The target is the cyanophage baseplate Pam3 plug gp18 domain-containing protein from Leptospira, possibly just one domain of it: MKEFKYLPIDQNIFPIRYTFMIEETEYEFEFSHNIEGDFITVLIRDQDGKDLFASKLLYGVPLNHMIVDGFNSSILLTPFDLDDLYKDEFENIPVNLETFGSRVRLYLGEKQ

The starting design is a 64-residue minibinder: GYFLIIAEAIDADGNPKLLNYLYTREQLRALRREFFPGEPERQARPKLARLLAREYEEEQARRR

Computed backbone of the complex, before any changes:
């Protein structure tokens, strides 16, 4: 089975910060859990600590579907369960405390 | 809006790639009508993903 690139994220601790290199550029990702709504958000900063954008994690929706100044636009970051991609393509899987990090991962896709 | 099609492919160097194609509804309908006429959407999408991956891999083979 092919192994595709994803951001390795530990969902058991929130808020949590990671530094990720995407196409030779370093970014800080800060993940948070909204307790009332049981959803995950991310705040992305550049290498100087400047806020670039924030997004709610939605199954099958790239975080960076809109072009953001200072953030990579060639790699799309999308929450998916790729083990079930073609089986669950039309299912609405929640991205929340239970699913994020274990079942649902942030995959790196090349925008075509 | 746009619809995301995910295609799993291998590049010229043998590295697995996750290809992301964003289509408008009109583009997606046109592709389905041209290549998979009469098929339900749930069956056509994975076939479209495989077609796109195959075309990518053929182009990659031409690059050396």
């Amino acid at each position: 089975m092919k192994e595709f690139k994803y951001l390795p994220i530990d969902q058991n601790i929130f808020p949590i910060r990671y530094t990720f290199m995407i196409e030779e550029t370093e970014y800080e990702f800060e993940f948070s859990h909204n307790i009332e709504g049981d959803f995950i958000t991310v705040l992305i900063r550049d290498q100087d600590g400047k806020d670039l954008f924030a997004s709610k994690l939605l199954y099958g929706v790239p975080l960076n579907h809109m072009i953001v100044d200072g953030f990579n636009s060639s790699i799309l970051l999308t929450p998916f369960d790729l083990d079930d991609l073609y089986k669950d393509e039309f299912e609405n899987i929640p991205v929340n405390l239970e699913t994020f990090g274990s079942r649902v991962r942030l995959y790196l896709g090349e925008k075509q | 809006g746009y619809f995301l099609i995910i295609a799993e492919a291998i590049d010229a160097d043998g590295n697995p790639k996750l290809l992301n194609y964003l289509y408008t509804r009109e583009q997606l309908r046109a592709l389905r009508r041209e290549f998979f006429p009469g098929e339900p959407e749930r069956q056509a999408r994975p076939k479209l993903a495989r077609l796109l991956a195959r075309e990518y891999e053929e182009e990659q083979a031409r690059r050396r």

The binder's second strand pairs with the target's C-terminal stretch through backbone hydrogen bonds to target E110 and Q112. Side chains from the binder's first two strands cover a largely hydrophobic patch that includes target F4, P62, L76, F80, L85 and Y107, while its second helix meets the loop around target Y86. All structures and outcomes here reflect a prediction model's view of the interface, and none is a laboratory measurement. Each variant is made from, and compared with, the working design, meaning the best so far.

## Variant 1: K17V

Binder K17, on the second strand, lies against target E110 and forms a salt bridge with it. K17V is predicted to strengthen binding greatly, and this variant becomes the working design. Valine still touches E110, without the salt bridge. Elsewhere, binder E8 reaches target L82, binder N15 hydrogen-bonds to target K2, and binder P16 meets target E3. Beta-branched residues suit strands, so valine may steady the pairing edge enough to outweigh the lost charge pair.

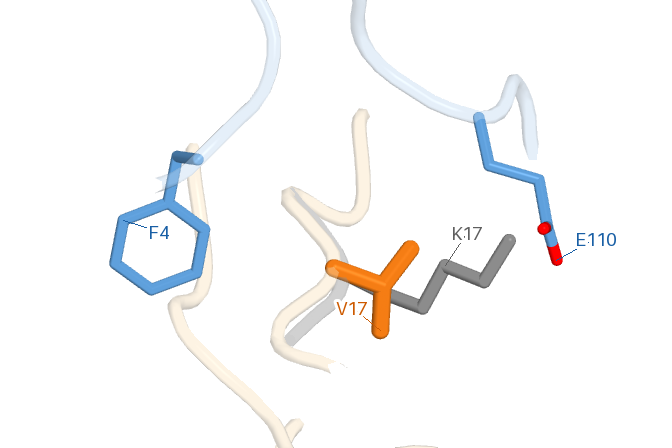
K17V with target F4 and E110, showing the old side chain in gray, the new one in orange and target residues in blue. These views use one predicted model apiece and draw its polar contacts as dashes; only those that persist from model to model count as bonds in the text.

## Variant 2: L4Y/P16Q/L18Y

Binder L4 touches target P62 and T78, binder P16 rests on target K2, E3 and F4, and binder L18 sits against target F4 and Y107. With all three replaced, the variant ranks far worse and is dropped. The model finds no reliable placement for it. Larger, more polar side chains may fit this surface poorly, but no single edit can be blamed.

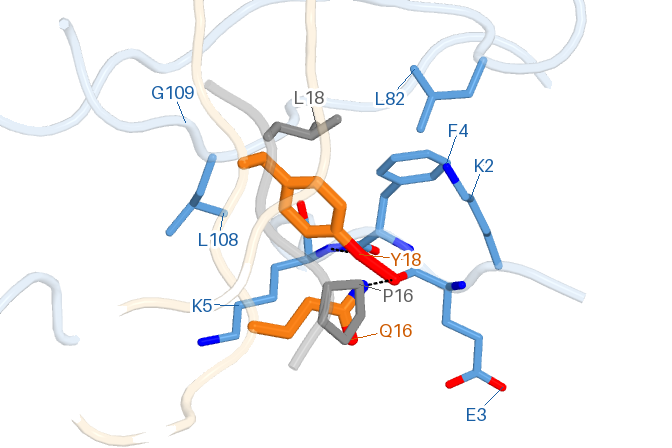
L18Y and P16Q with target K2, E3, F4, L82 and L108.

## Variant 3: E8R

This edit reverses the charge of binder E8, a first-strand residue touching target F4 and L82. Computed binding goes down sharply, so glutamate stays. The binding mode becomes uncertain. Glutamate has no salt bridge to the target to lose, so the trouble may be arginine's length or charge in this spot.

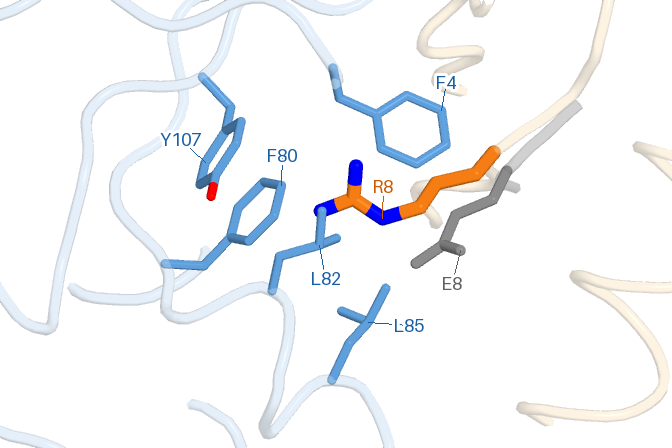
E8R overlaid on the earlier pose, with target F4, F80, L82, L85 and Y107.

## Variant 4: F3V

Binder F3 sits on the first strand and makes no lasting contact with the target. F3V is favored by the calculation and joins K17V in the working design. Valine makes no lasting contact either, so the interface does not explain the gain. It may help the binder's own sheet hold its shape.

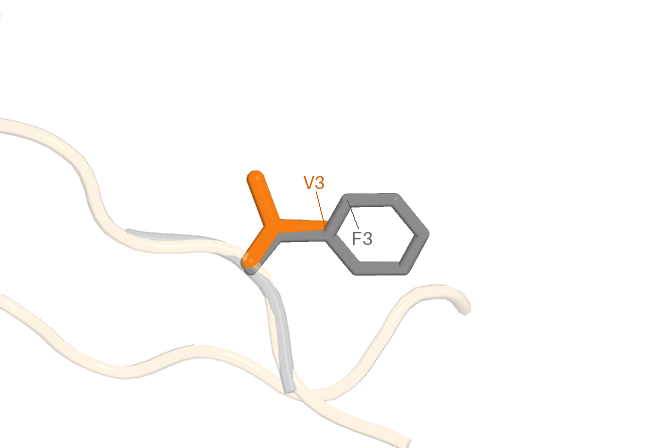
F3V, with no target residue near enough to draw.

## Variant 5: R42M

In the working design, R42 on the binder's second helix leans on target D88. R42M is predicted to destabilize the complex substantially and is not kept. Methionine finds no consistent partner, and binder N15 and P16 both lose contact with target K2. Arginine's positive charge near an acidic loop may help orient the whole binder.

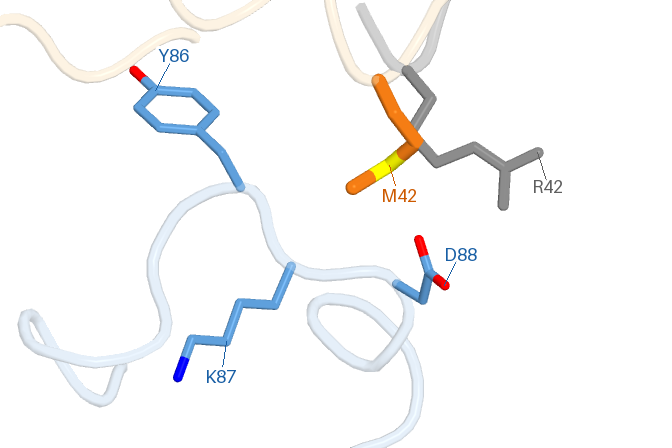
R42M with target Y86, K87 and D88.

## Variant 6: R42V

Here a short, branched valine replaces the same binder arginine beside target D88. The variant ranks far worse, and R42 remains. No dependable bound arrangement emerges. Like methionine, valine lacks the positive charge, and it is also a poorer fit for a helix.

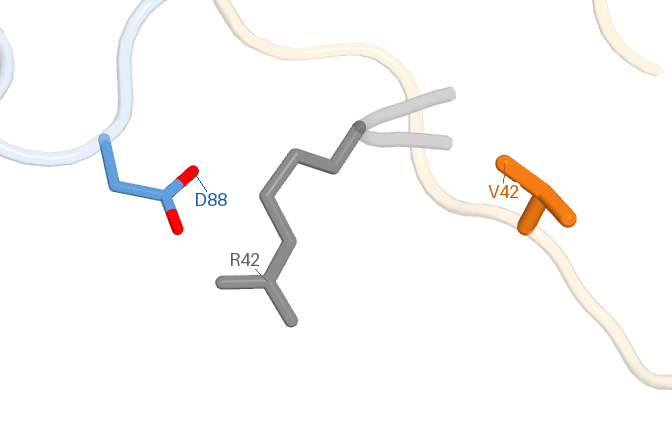
R42V overlaid on the earlier pose, with target D88.

## Variant 7: A9M

Binder A9, on the first strand, only grazes target F4. The calculation strongly disfavors A9M, so alanine is retained. The model cannot settle on a complex, and so faint a contact hardly explains why. Methionine may crowd the binder's own fold.

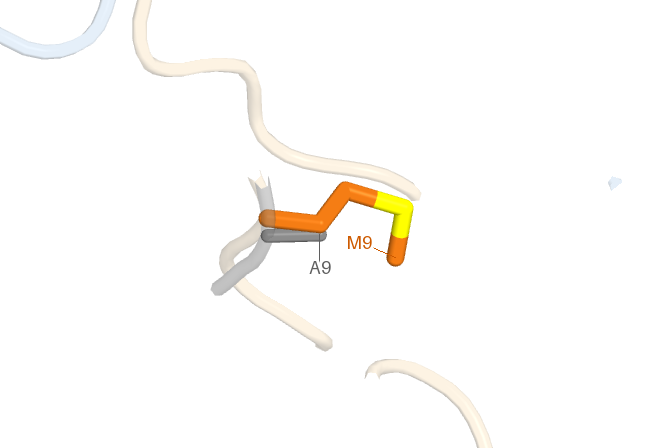
A9M overlaid on the earlier pose, with no target residue near enough to draw.

## Variant 8: I6Y/P16E/L18S

Binder I6 nestles against target F80 and L85 and has a backbone hydrogen bond to target Y86, while binder P16 and L18 both touch target F4. Together these edits are predicted to weaken binding severely, and none is carried forward. The docking is too uncertain to read. Trading nonpolar side chains for a bulky ring, a charge and a small polar group probably disrupts the hydrophobic face, though their shares cannot be separated.

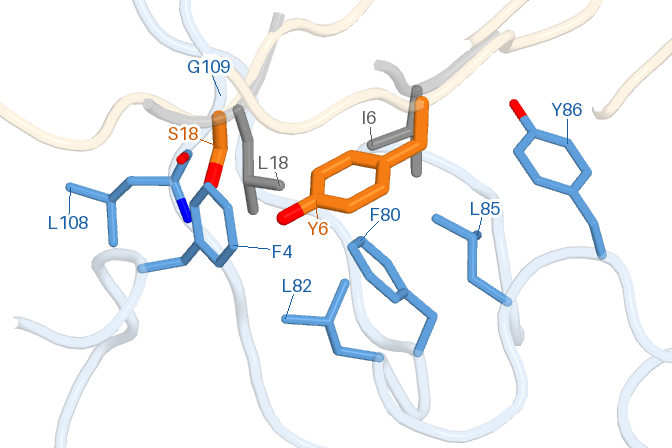
L18S and I6Y overlaid on the earlier pose, with target F4, F80, L82, L85 and Y86.

## Variant 9: N20K

Binder N20 contacts target L76 and G109, and its backbone pairs with those of target E110 and Q112. With N20K, computed binding drops steeply, and the edit is discarded. The binder no longer has a well-defined position. A long, charged side chain may be costly to bury beside the target's leucine.

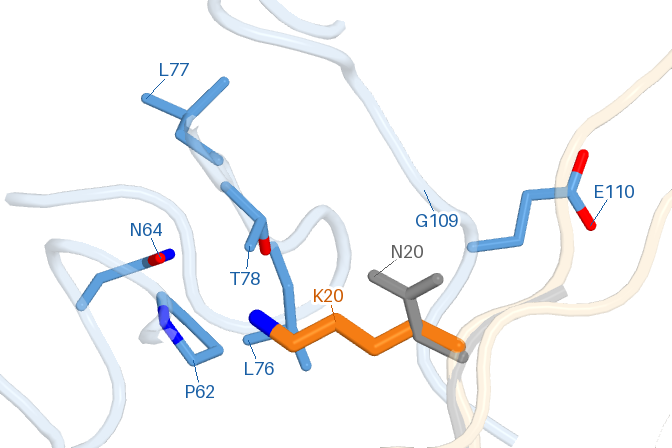
N20K overlaid on the earlier pose, with target P62, L76, T78, G109 and E110.

## Variant 10: L18Y

L18Y now appears alone, replacing a binder leucine that touches target F4 and Y107 and pairs with the backbone of target E110. It ranks far worse, leaving L18 in place. The resulting contacts cannot be trusted, but tyrosine is plausibly too large for the space beside the target's rings. This edit could have been enough to sink variant 2, which does not clear the other edits there.

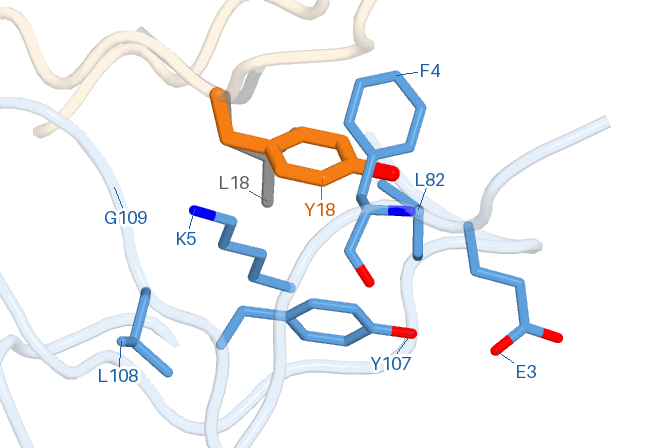
L18Y overlaid on the earlier pose, with target F4, L82, Y107, L108 and G109.

## Variant 11: P16D

Binder P16, early in the second strand, lays its ring against target K2, E3 and F4. P16D is heavily disfavored by the calculation, and proline stays. No convincing complex forms in the model. Aspartate would offer little nonpolar surface to target F4 and might repel target E3.

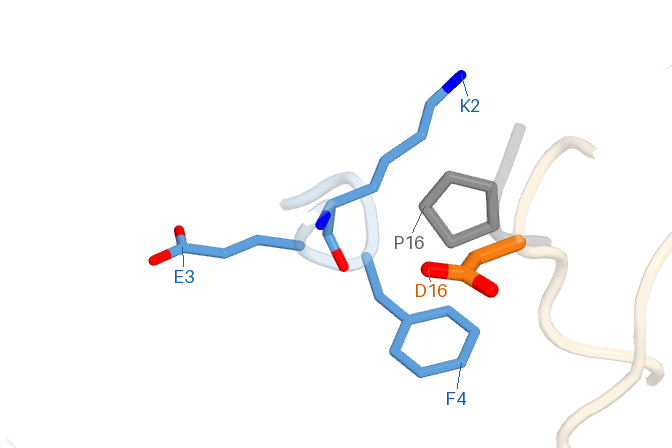
P16D with target K2, E3 and F4.

## Variant 12: V17K/N20F/E39V

Binder V17 touches target E110, binder N20 touches target L76 and G109, and binder E39 lies in a loop without a regular target partner. The combination ranks worse and is set aside.

Binder K17 regains its salt bridge to target E110, binder N15 loses its hydrogen bond to target K2, and binder V39 stays unengaged. Binder F20 preserves the old contacts and backbone pairing while adding target T78, F80 and L108. Undoing K17V is the likeliest cause of the loss. The phenylalanine may offset some of it, but its effect is not isolated.

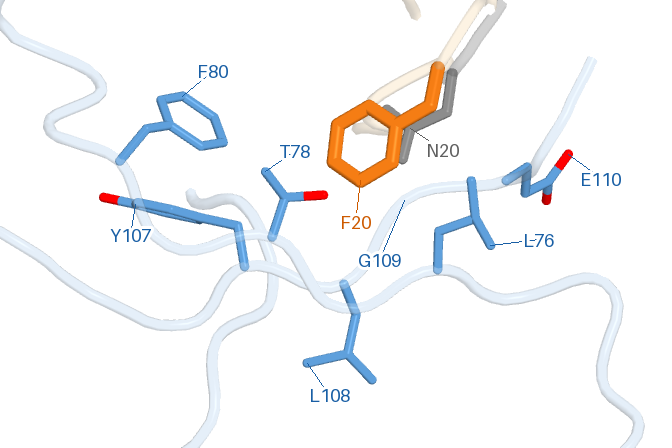
N20F with target L76, T78, F80, L108 and G109.

## Variant 13: R42Y

An aromatic side chain takes the place of binder R42, next to target D88. Predicted binding is much weaker, so the working design is unchanged. The model gives no clear bound structure. Flexible, branched and aromatic replacements have now fared alike, which suggests that arginine's charge or reach matters more than bulk.

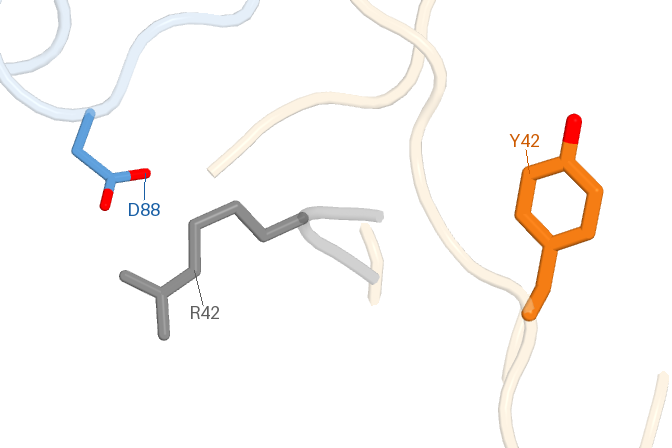
R42Y overlaid on the earlier pose, with target D88.

## Variant 14: Y21R

Binder Y21, on the second strand, rests against the target's last residue, Q112. Y21R is predicted to destabilize the complex greatly and is left behind. Where the binder sits becomes unclear. The ring may support both that glutamine and the paired strand in a way flexible arginine cannot.

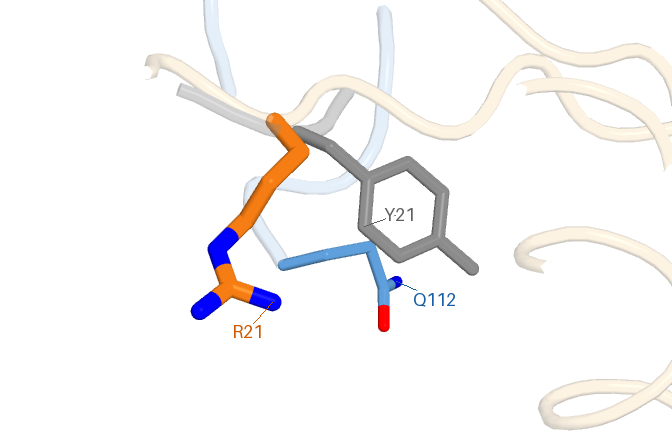
Y21R with target Q112.

## Variant 15: Y2E/N15D/R29E

Binder N15 hydrogen-bonds to target K2, whereas binder Y2 on the first strand and R29 on the first helix have no persistent target contacts. Computed binding goes up, and all three edits enter the working design. Binder D15 now lies against target K2 and forms a salt bridge with it, while binder E2 and E29 remain unengaged. The new charge pair is a natural explanation, but the other edits may contribute through the binder's fold or overall charge.

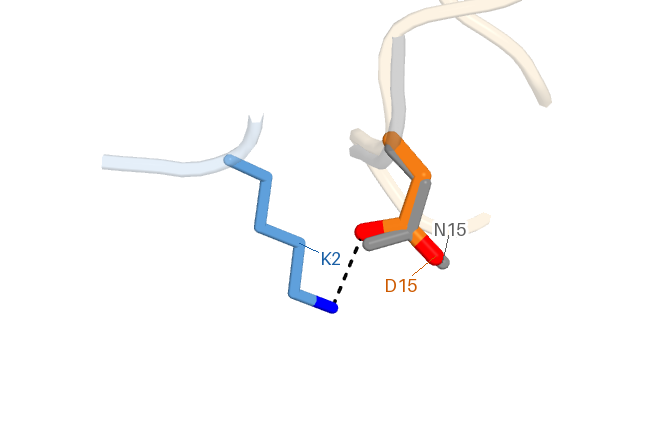
N15D with target K2.

## Variant 16: P16L

Leucine replaces binder P16 against target K2, E3 and F4. The variant ranks about the same, so the working design keeps proline. Leucine touches the same residues. Set beside P16D, this suggests that the position needs nonpolar surface more than proline's rigid backbone.

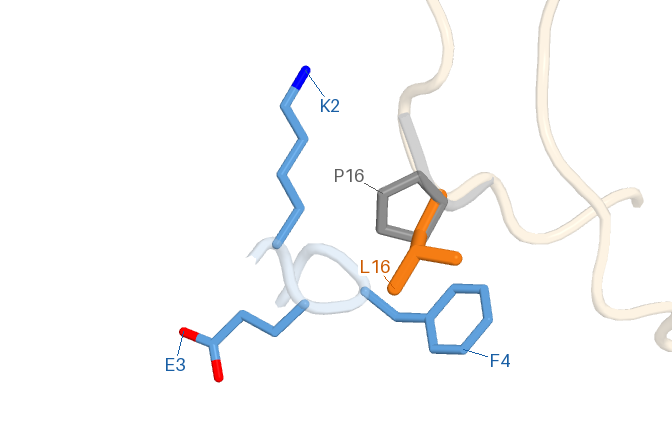
P16L with target K2, E3 and F4.

## Variant 17: N20D/Y21F/Y56L

Binder N20 sits by target L76 and G109, binder Y21 touches target Q112, and binder Y56, on the second helix, just brushes target E110 and Q112. The calculation disfavors this set by a wide margin, and it is not adopted. The modelled interface is unreliable. A charge at binder position 20 may again be costly, as suspected for lysine, but losing either tyrosine could also matter.

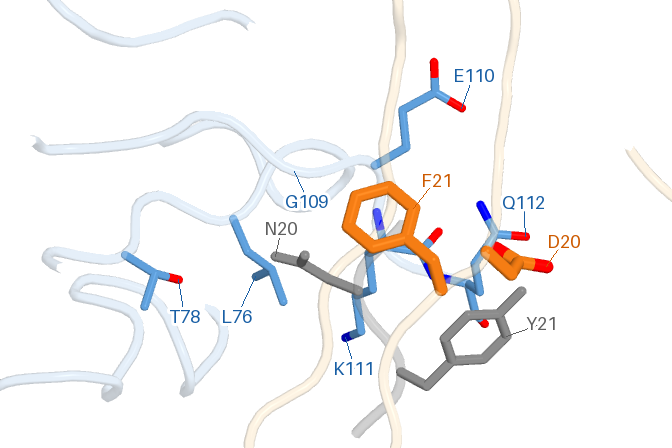
N20D and Y21F overlaid on the earlier pose, with target L76, T78, G109, E110 and Q112.

## Variant 18: Y21S

This edit shrinks binder Y21, the neighbor of target Q112, to serine. Computed binding falls a long way, and tyrosine is kept. The model cannot place the binder with any certainty. Serine retains a hydroxyl but, like arginine, lacks the ring, which points to aromatic packing or tyrosine's preference for strands.

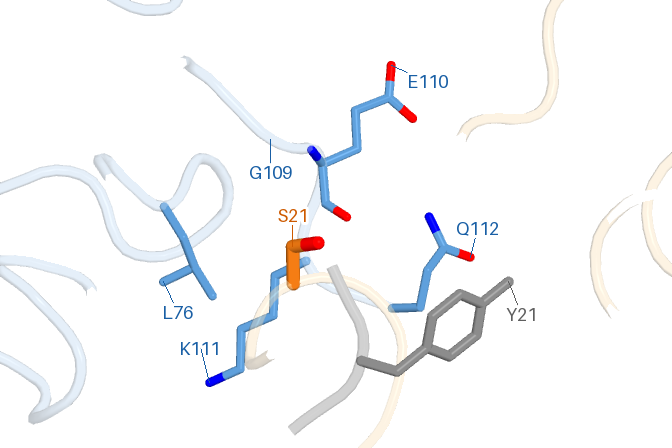
Y21S overlaid on the earlier pose, with target L76, G109, E110, K111 and Q112.

## The resulting design

The best design overall is variant 15, which carries Y2E/F3V/N15D/K17V/R29E, ranks far better than the start and has a confidently predicted interface: GEVLIIAEAIDADGDPVLLNYLYTREQLEALRREFFPGEPERQARPKLARLLAREYEEEQARRR

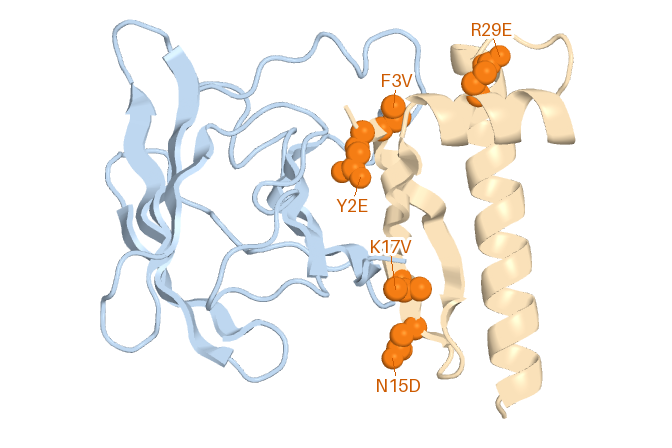
The whole final complex, with the target in pale blue, the binder in pale orange and side chains that differ from the start as orange spheres.

Against this target, the predictions favor a well-formed binder strand whose backbone, at positions 18 and 20, pairs with target E110 and Q112. At binder position 17 they prefer valine to lysine, despite the salt bridge lysine offers. Valine is also preferred to phenylalanine at binder position 3, away from direct contact.

Around that pairing, they favor nonpolar side chains of moderate size: proline or leucine at binder position 16 against target F4, and leucine at 18 against target F4 and Y107. Binder L4, I6 and L22 cover the rest of the patch, and binder R45, P46 and A49 meet target Y86, though none of these is tested alone. At the rim, the favored binder keeps E8, Y21 and R42, although that arginine has no regular target contact in the final model. It also places D15 by target K2, an edit supported only as part of a group.

The predictions argue against a charge at binder position 20, aspartate at 16, tyrosine at 18, arginine at 8, methionine at 9, uncharged replacements at 42 and loss of the ring at 21.